Researcher: The target is a bacterial HNH domain-containing protein, and the binder is a nanobody facing a patch of its loops and helices.

Target sequence: MIPKVKRIRLKGVALKKLCEAVYDRDSGLCVNCSRFVEPGVKPHHEPLKSQGGQDRLEDMAMLCNDCHYLRHNAAEGVVIGQKVKAYLSTKYDHQE

Starting nanobody: QVQLQESGGGLEQAGDSLRLSCAASGLTFSGYGMGWFRQAPGKEREFVAYILLDDGVTYYTNSVKGRFTISRDNAKNTVYLQMNSLKPEDTAVYYCARRVWGYLRGRLRLEQYWGQGTQVTVSS

In silico complex, binder last:
């Protein structure tokens, strides 16, 4: 029997608070290109939501609209995803 | 080309007030938004406040809510940051930032511009 992994999906006030926390953690700047990101832009999930990314700080980061588009629609998006994953590791993995 | 000119920085005591201004100049398409970021010594640049130029909706980082107010004068292409109840942790270089529609290499793009920064120092 394969254990069922709990998926975290938020809405309403809880989602709004999470998005604000991501924006504040990332200082309002795109993690990939360092351009500022307008407040209210929804954070990017890494891993992608379709691949198990959850509504939590450890799986979310700010990308500007251009980098977010490239992550989903272009071959270079793989490098963007890797960069986001590495960035999140620096915030939540202090043992390496 | 768009230029951002900041003014109003200085040395203040904790609890004091200070008003920053950022004027934009240059021929561009209509603006999108303007805001303030800051960078303290040894820290990364961080968001402070932002205003949408068409409807005036404002955003603030949590540490400044209730103390700082961003406002605009669209006729002058200028935004202001009123900083009340200053704390030593507000010490930083404050940068104005703006997104403006522009034409680059024959393409319409939403371009990003930064000012030179103005120093705000708050002593305890």
């Amino acid at each position: 029997m394969i254990p069922k992994v709990k998926r975290i999906r938020l809405k309403g006030v809880a989602l709004k608070k999470l998005c604000e926390a991501v924006y504040d953690r990332d200082s309002g700047l795109c993690v990939n290109c360092s351009r500022f990101v307008e407040p209210g832009v929804k954070p990017h999930h890494e891993p992608l939501k379709s691949q198990g990314g959850q509504d939590r700080l450890e799986d979310m980061a700010m990308l500007c609209n251009d980098c977010h588009y490239l992550r989903h629609n272009a071959a270079e998006g793989v490098v963007i995803g890797q960069k986001v994953k590495a960035y999140l590791s620096t915030k939540y993995d202090h043992q390496e | 080309q768009v230029q951002l000119q900041e003014s109003g920085g200085g040395l203040e005591q904790a609890g004091d007030s200070l008003r920053l201004s950022c004027a934009a100049s240059g021929l561009t398409f209509s603006g999108y938004g303007m805001g303030w970021f800051r960078q303290a010594p040894g820290k990364e640049r961080e968001f402070v406040a932002y205003i949408l130029l068409d409807d005036g909706v404002t955003y603030y980082t949590n540490s400044v809510k209730g103390r700082f107010t961003i406002s605009r004068d669209n006729a002058k292409n200028t935004v202001y940051l009123q900083m009340n109840s200053l704390k030593p942790e507000d010490t930083a270089v404050y940068y104005c930032a703006r997104r403006v529609w522009g034409y680059l290499r024959g393409r319409l793009r939403l371009e990003q511009y930064w000012g030179q920064g103005t120093q705000v120092t708050v002593s305890s």

How do they meet?

Modeller: All structures and outcomes here are computational predictions, not measurements. Numbering is sequential along each chain, not an antibody scheme. The site centres on the target loop bearing Arg35, Phe36, Glu38 and Pro39. Binder Phe37, Tyr50, Ala97, Arg99, Gln112 and Trp114 surround target Phe36, while binder Phe47 and Thr61 hydrogen-bond to target Ser27 and Asp24, respectively.

Researcher: Binder Tyr59 rests against target Pro39. Would Tyr59Phe be a gain or a loss for binding?

Modeller: A large predicted loss, with no reliable docking. Only a hydroxyl is removed, so it may matter, though the contacts don't show why.

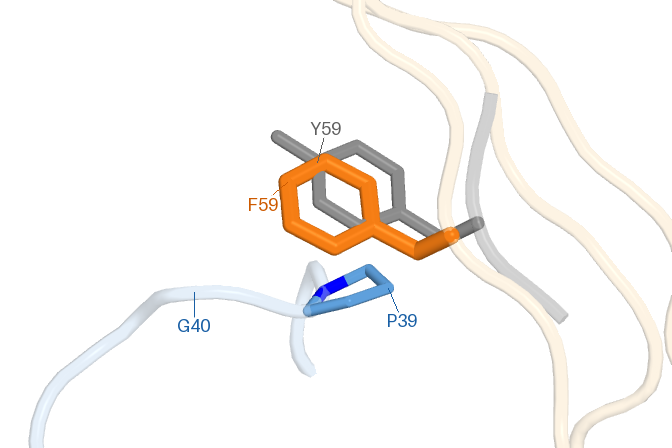
Tyr59Phe, with the old side chain gray, the new one orange, and target Pro39 and Gly40 blue. Each close-up shows one of several predicted models, with close polar atoms joined by dashes; the text follows the consensus of the predictions, so the two can differ.

Researcher: Binder Tyr50 lies against target Phe36, Glu38 and Pro39, and Glu111 grazes target Arg35. Could Tyr50Asn with Glu111Ile give a tighter hold?

Modeller: No, the predicted hold stays similar. The binder sits differently, with Asn50 hydrogen-bonding to target Ser34's backbone and Ile111 making no lasting contact. The new arrangement may offset the lost packing. The starting design stays.

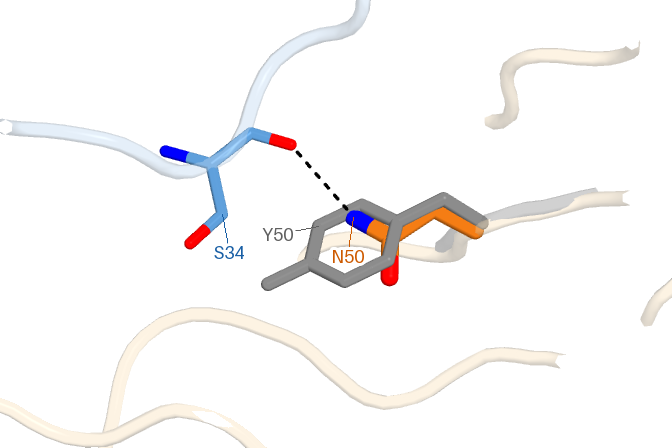
Tyr50Asn beside target Ser34, with the old binder overlaid on the new pose.

Researcher: Binder Tyr59 touches target Pro39, and Ala97 target Phe36. Does Tyr59Val with Ala97Val sacrifice binding strength?

Modeller: Yes, much predicted strength is sacrificed, and placement becomes uncertain. Valine may be too short at 59 or too bulky at 97.

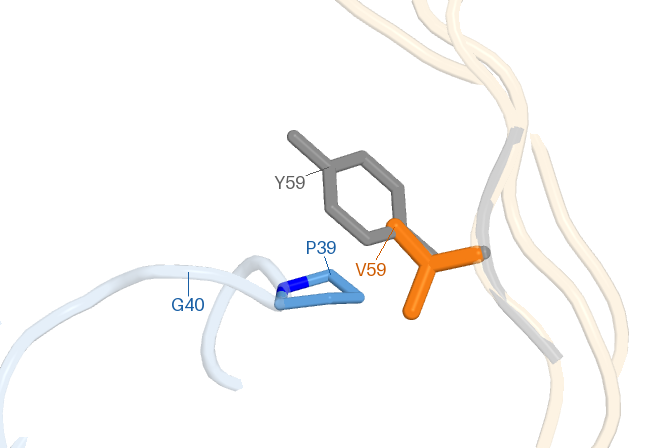
Tyr59Val, overlaid on the earlier pose, with target Pro39 and Gly40.

Researcher: Binder Gln112 contacts target Arg35 and Phe36, hydrogen-bonding to the latter's backbone. Should Gln112Met, with Tyr59Ile beside target Pro39, go into affinity maturation?

Modeller: No; the pair seems to undermine predicted binding severely. No dependable pose emerges, perhaps because both an aromatic ring and a bonding amide are gone.

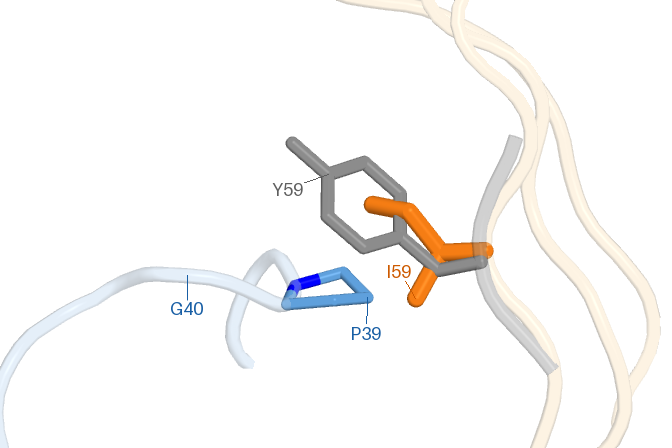
Tyr59Ile, overlaid on the earlier pose, with target Pro39 and Gly40.

Researcher: Binder Tyr32 leans on target Glu38, and Leu110 brushes target Arg35 and Glu38. Would Tyr32Leu with Leu110Glu be a gain or a loss?

Modeller: A predicted gain, making this candidate the best design so far. Leu32 only grazes target Glu38, and Glu110 target Arg35 and Asn65, which doesn't explain the improvement.

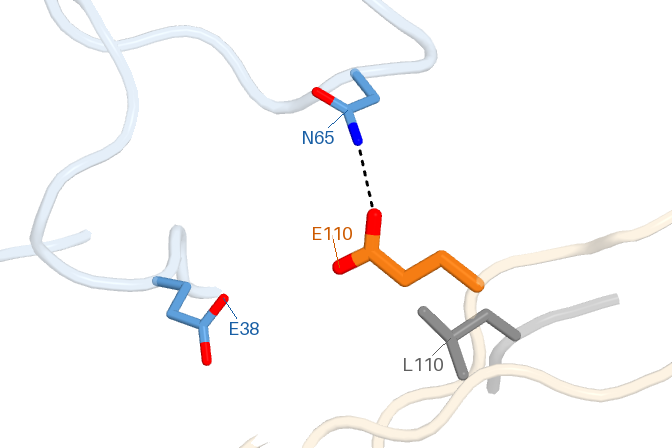
Leu110Glu with target Glu38 and Asn65.

Researcher: Binder Gly102 has no steady partner on the target. Could Gly102Tyr tighten that design's hold?

Modeller: No, a looser hold is predicted. Tyrosine finds no partner either, so the cause is unclear.

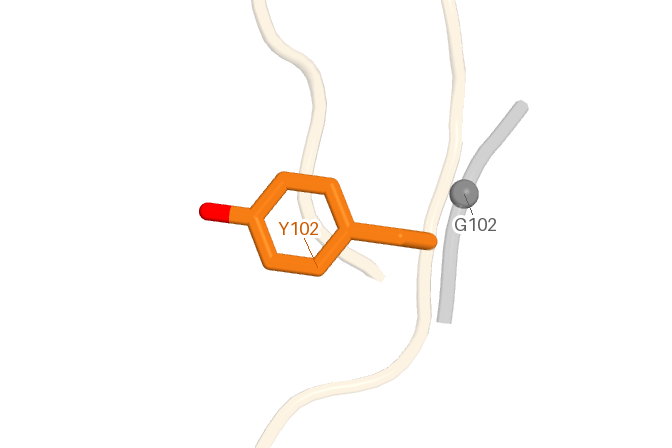
Gly102Tyr, with no target residue close enough to draw.

Researcher: Binder Arg99 lies against target Phe36 and forms a salt bridge with target Glu38. Does Arg99Ser sacrifice strength?

Modeller: No, predicted strength improves, and the mutation is kept. Ser99 still touches target Phe36, and binder Gly33's backbone now bonds to target Glu38. A smaller residue may let that glutamate settle better, despite like charges drawing close: binder Arg109 to target Arg35, and binder Glu110 to target Glu38.

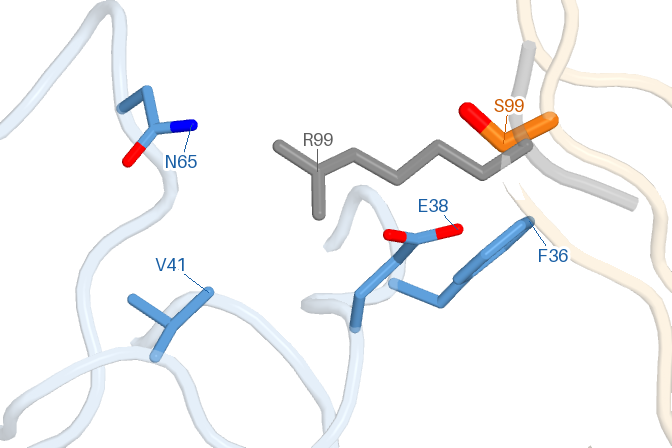
Arg99Ser with target Phe36, Glu38, Val41 and Asn65.

Researcher: Binder Gly33 has that bond to target Glu38, and Gln112 bonds to target Arg35 and Phe36. Should Gly33Ala with Gln112Met go forward?

Modeller: No; they seem to undermine modelled binding badly, leaving no trustworthy pose. Methionine cannot replace the amide's hydrogen bonds, though alanine may contribute too.

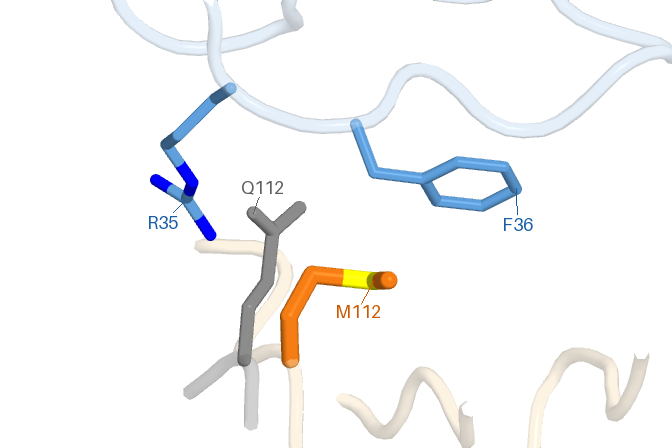
Gln112Met with target Arg35 and Phe36.

Researcher: Binder Arg98 skims target Phe36, while Gly102 remains unpartnered. Would Arg98Ser with Gly102Tyr be a gain or a loss?

Modeller: A predicted gain, and both are carried forward. Their own contacts are unchanged, but binder Trp101 reaches target Asn65, and binder Arg107 pairs with target Asp66 and lies against target Tyr69. Binder Arg109 leaves target Arg35, while binder Lys65 loses a salt bridge to target Glu20. The CDR3 loop probably rearranges, though neither mutation can be credited alone.

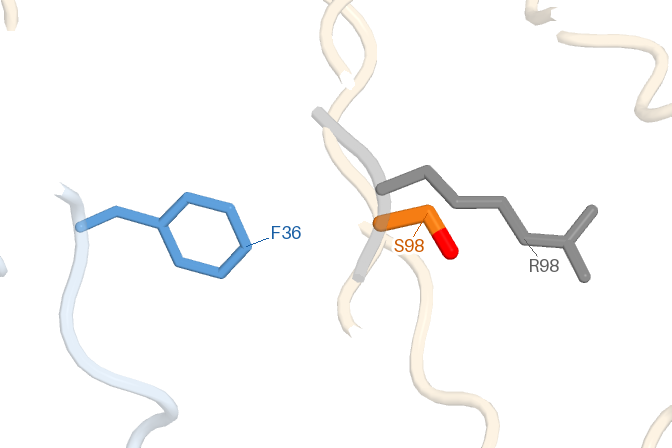
Arg98Ser with target Phe36.

Researcher: Binder Tyr50 now also hydrogen-bonds to target Glu38, and Glu110 has a backbone bond to target Arg35. Could Tyr50Phe with Glu110Trp tighten the hold?

Modeller: No, the predicted hold is far looser. Phe50 keeps the packing without the bond, and Trp110 merely brushes target Glu38 and Asn65. Binder Arg107 and Arg109 lose salt bridges to target Asp66, and binder Leu108 its backbone bond to target Asn65. The missing hydroxyl or a displaced CDR3 could be responsible.

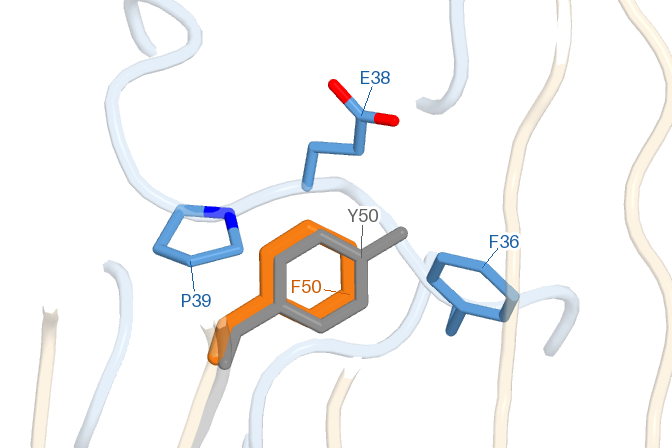
Tyr50Phe with target Phe36, Glu38 and Pro39.

Researcher: Binder Arg107 and Arg109 both pair with target Asp66, and the former touches target Tyr69. Does Arg107Trp with Arg109Glu sacrifice strength?

Modeller: Yes, predicted strength falls. Neither replacement keeps steady contact, and binder Leu108 and Glu110 lose their backbone bonds. Target Asp66 appears to favor positive partners.

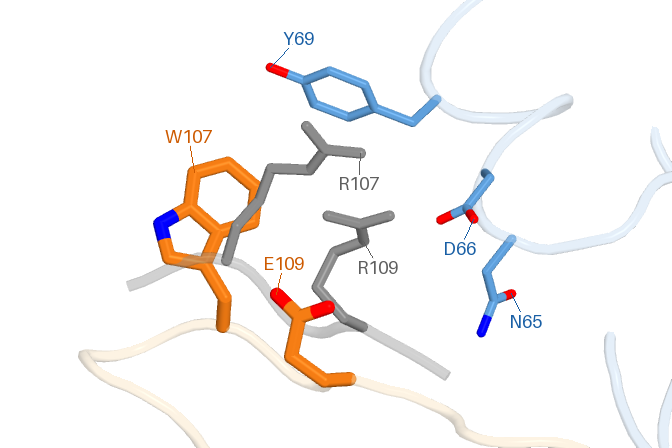
Arg107Trp and Arg109Glu with target Asn65, Asp66 and Tyr69.

Researcher: Binder Arg107 engages target Asp66 and Tyr69, and Gln112 target Arg35 and Phe36. Should Arg107Leu with Gln112Leu enter affinity maturation?

Modeller: No; they are expected to undermine binding greatly. Docking becomes unreliable, plausibly because leucine supplies neither charge nor side-chain hydrogen bonds.

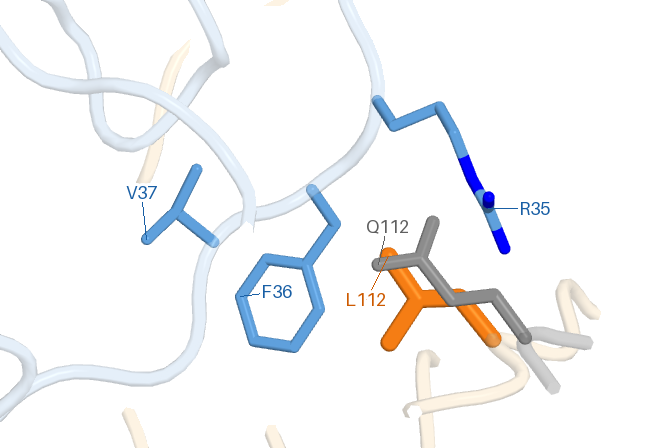
Gln112Leu with target Arg35, Phe36 and Val37.

Researcher: Would Gln112Trp alone, replacing that partner of target Arg35 and Phe36, be a gain or a loss?

Modeller: A large predicted loss. Trp112 bonds to target Phe36's backbone and touches target Phe36, Val37 and Glu38, but the binder shifts. Despite new contacts elsewhere, binder Phe37 leaves target Gly28 and Leu29, and binder Phe47 loses its bond to target Ser27. The bulky ring probably dislodges the framework.

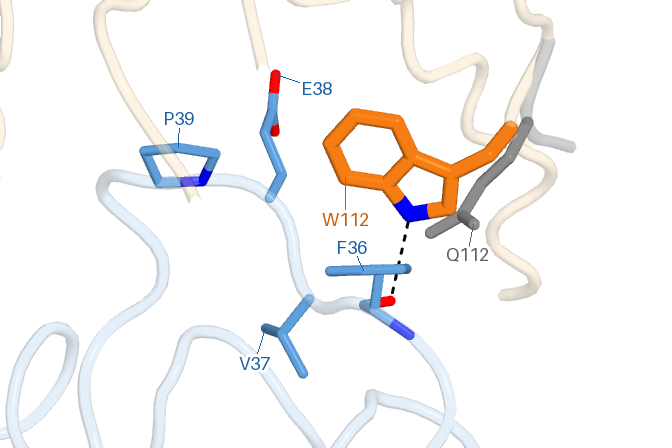
Gln112Trp with target Phe36, Val37, Glu38 and Pro39, the old binder overlaid on the new pose.

Researcher: Binder Tyr50 covers target Phe36, Glu38 and Pro39, while Glu111 skims target Arg35. Could Tyr50Gln with Glu111Met give a tighter hold?

Modeller: No, a much looser one is predicted, with no settled pose. Lost aromatic packing may be the cause, this time without the alternative arrangement of the Asn50 candidate.

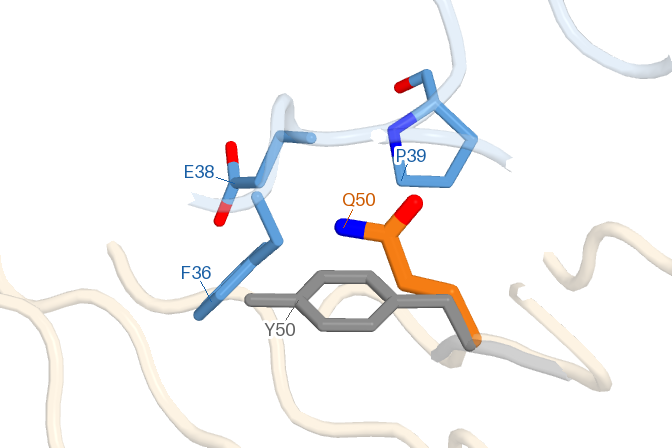
Tyr50Gln, overlaid on the earlier pose, with target Phe36, Glu38 and Pro39.

Researcher: Binder Ser99 touches target Phe36, and Glu111 grazes target Arg35. Does Ser99Asp with Glu111Asp sacrifice strength?

Modeller: Yes, computed strength drops. Asp99 retains the packing but sits near target Glu38, suggesting repulsion, and Asp111 has no lasting contact. Binder Tyr50's hydrogen bond and Arg107's salt bridge also disappear.

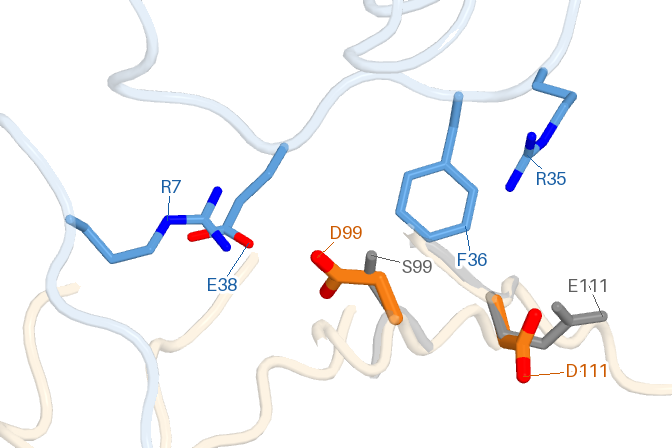
Ser99Asp and Glu111Asp with target Arg7, Arg35, Phe36 and Glu38, the old binder overlaid on the new pose.

Researcher: Binder Gln112 still bonds to target Arg35 and Phe36. Should Gln112Leu by itself go forward?

Modeller: No; it seems to undermine predicted binding severely, with no credible placement. Leucine is similar in size, which points to the amide's hydrogen bonding as what matters.

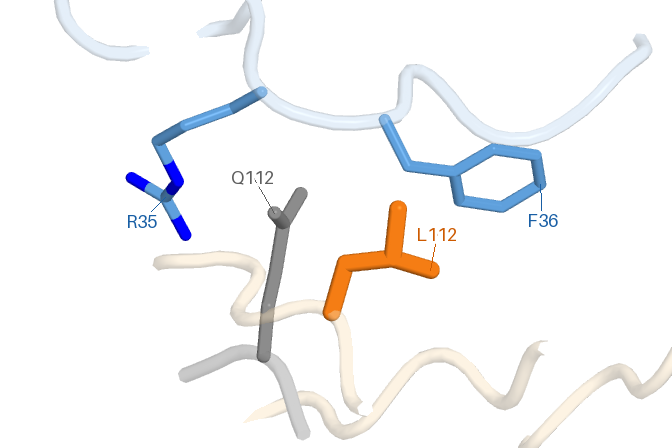
Gln112Leu with target Arg35 and Phe36.

Researcher: Binder Ser99 sits against target Phe36. Would Ser99His be a gain or a loss?

Modeller: Neither one, by prediction, so serine stays. Histidine adds packing and a hydrogen bond with target Glu38 while binder Tyr50 loses both, apparently an even trade.

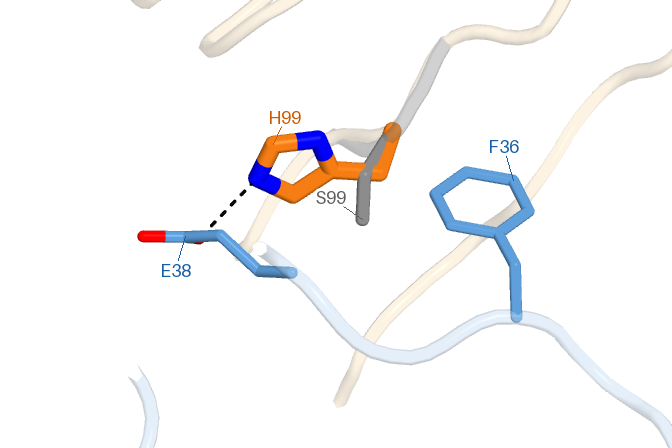
Ser99His with target Phe36 and Glu38.

Researcher: In the best design so far, binder Gly33 only brushes target Glu38. Could Gly33Asn tighten the hold?

Modeller: Yes, a tighter hold is predicted, and the mutation is kept. Asn33 hydrogen-bonds to target Glu38, whose carboxylate likely suits a neutral donor.

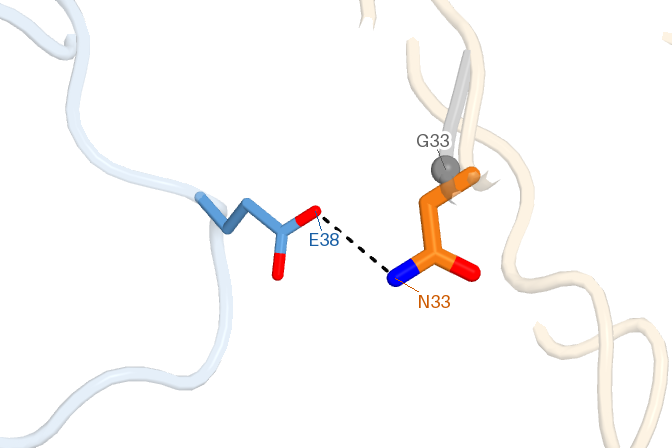
Gly33Asn with target Glu38.

Researcher: Binder Glu110 has a backbone bond to target Arg35 but lies near the like-charged target Glu38, and Gln112 bonds to target Phe36's backbone. Does Glu110Leu with Gln112Leu sacrifice strength?

Modeller: Yes, predicted strength falls steeply. Leu110 makes only glancing contact, Leu112 packs without bonding, and binder Tyr50 loses its bond to target Glu38. The lost hydrogen bonds probably outweigh any relief from repulsion.

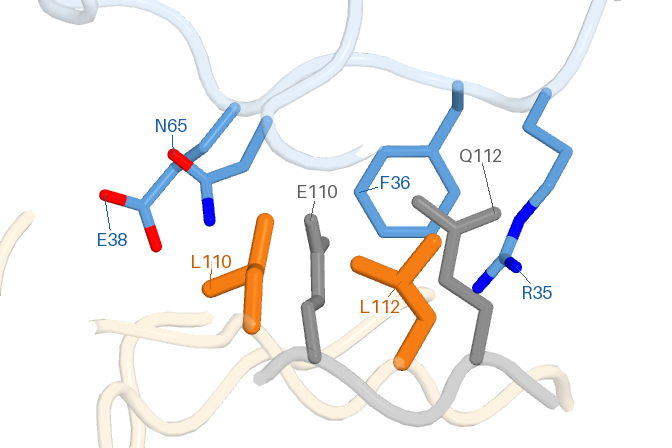
Glu110Leu and Gln112Leu with target Arg35, Phe36, Glu38 and Asn65.

Researcher: Which candidate is best overall?

Modeller: The one carrying Tyr32Leu, Gly33Asn, Arg98Ser, Arg99Ser, Gly102Tyr and Leu110Glu. It is predicted to bind far better than the start, with a confidently modelled interface.

Its sequence: QVQLQESGGGLEQAGDSLRLSCAASGLTFSGLNMGWFRQAPGKEREFVAYILLDDGVTYYTNSVKGRFTISRDNAKNTVYLQMNSLKPEDTAVYYCASSVWYYLRGRLREEQYWGQGTQVTVSS

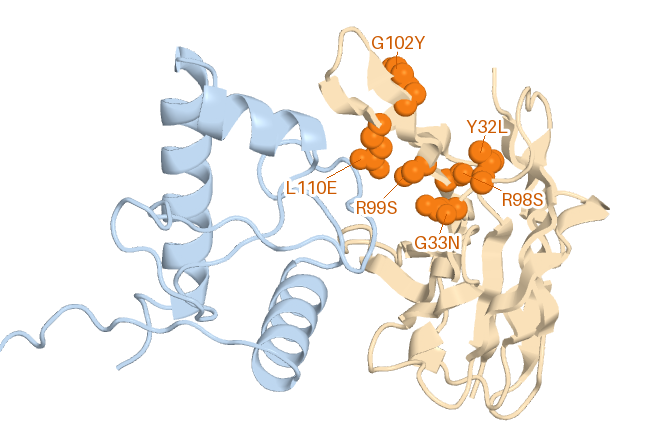
The whole final complex, target pale blue and binder pale orange, with side chains that differ from the start as orange spheres.

Researcher: What does this target want from a binder?

Modeller: The predictions favor aromatic packing around target Phe36 and Pro39, supplied by binder Phe37, Phe47, Tyr50, Tyr59 and Trp114, with Gln112's amide bonding to the target loop's backbone. They favor neutral hydrogen-bond donors around target Glu38, here binder Asn33, Tyr50, Ser99 and Trp101, and positive charge at binder 107 and 109 facing target Asp66.

On the binder, they argue against replacing Tyr59, even with phenylalanine, and against hydrophobic or bulky residues at 112. Acidic residues at 99 or 109 and changes to Tyr50 also look risky, though that evidence comes only from paired mutations.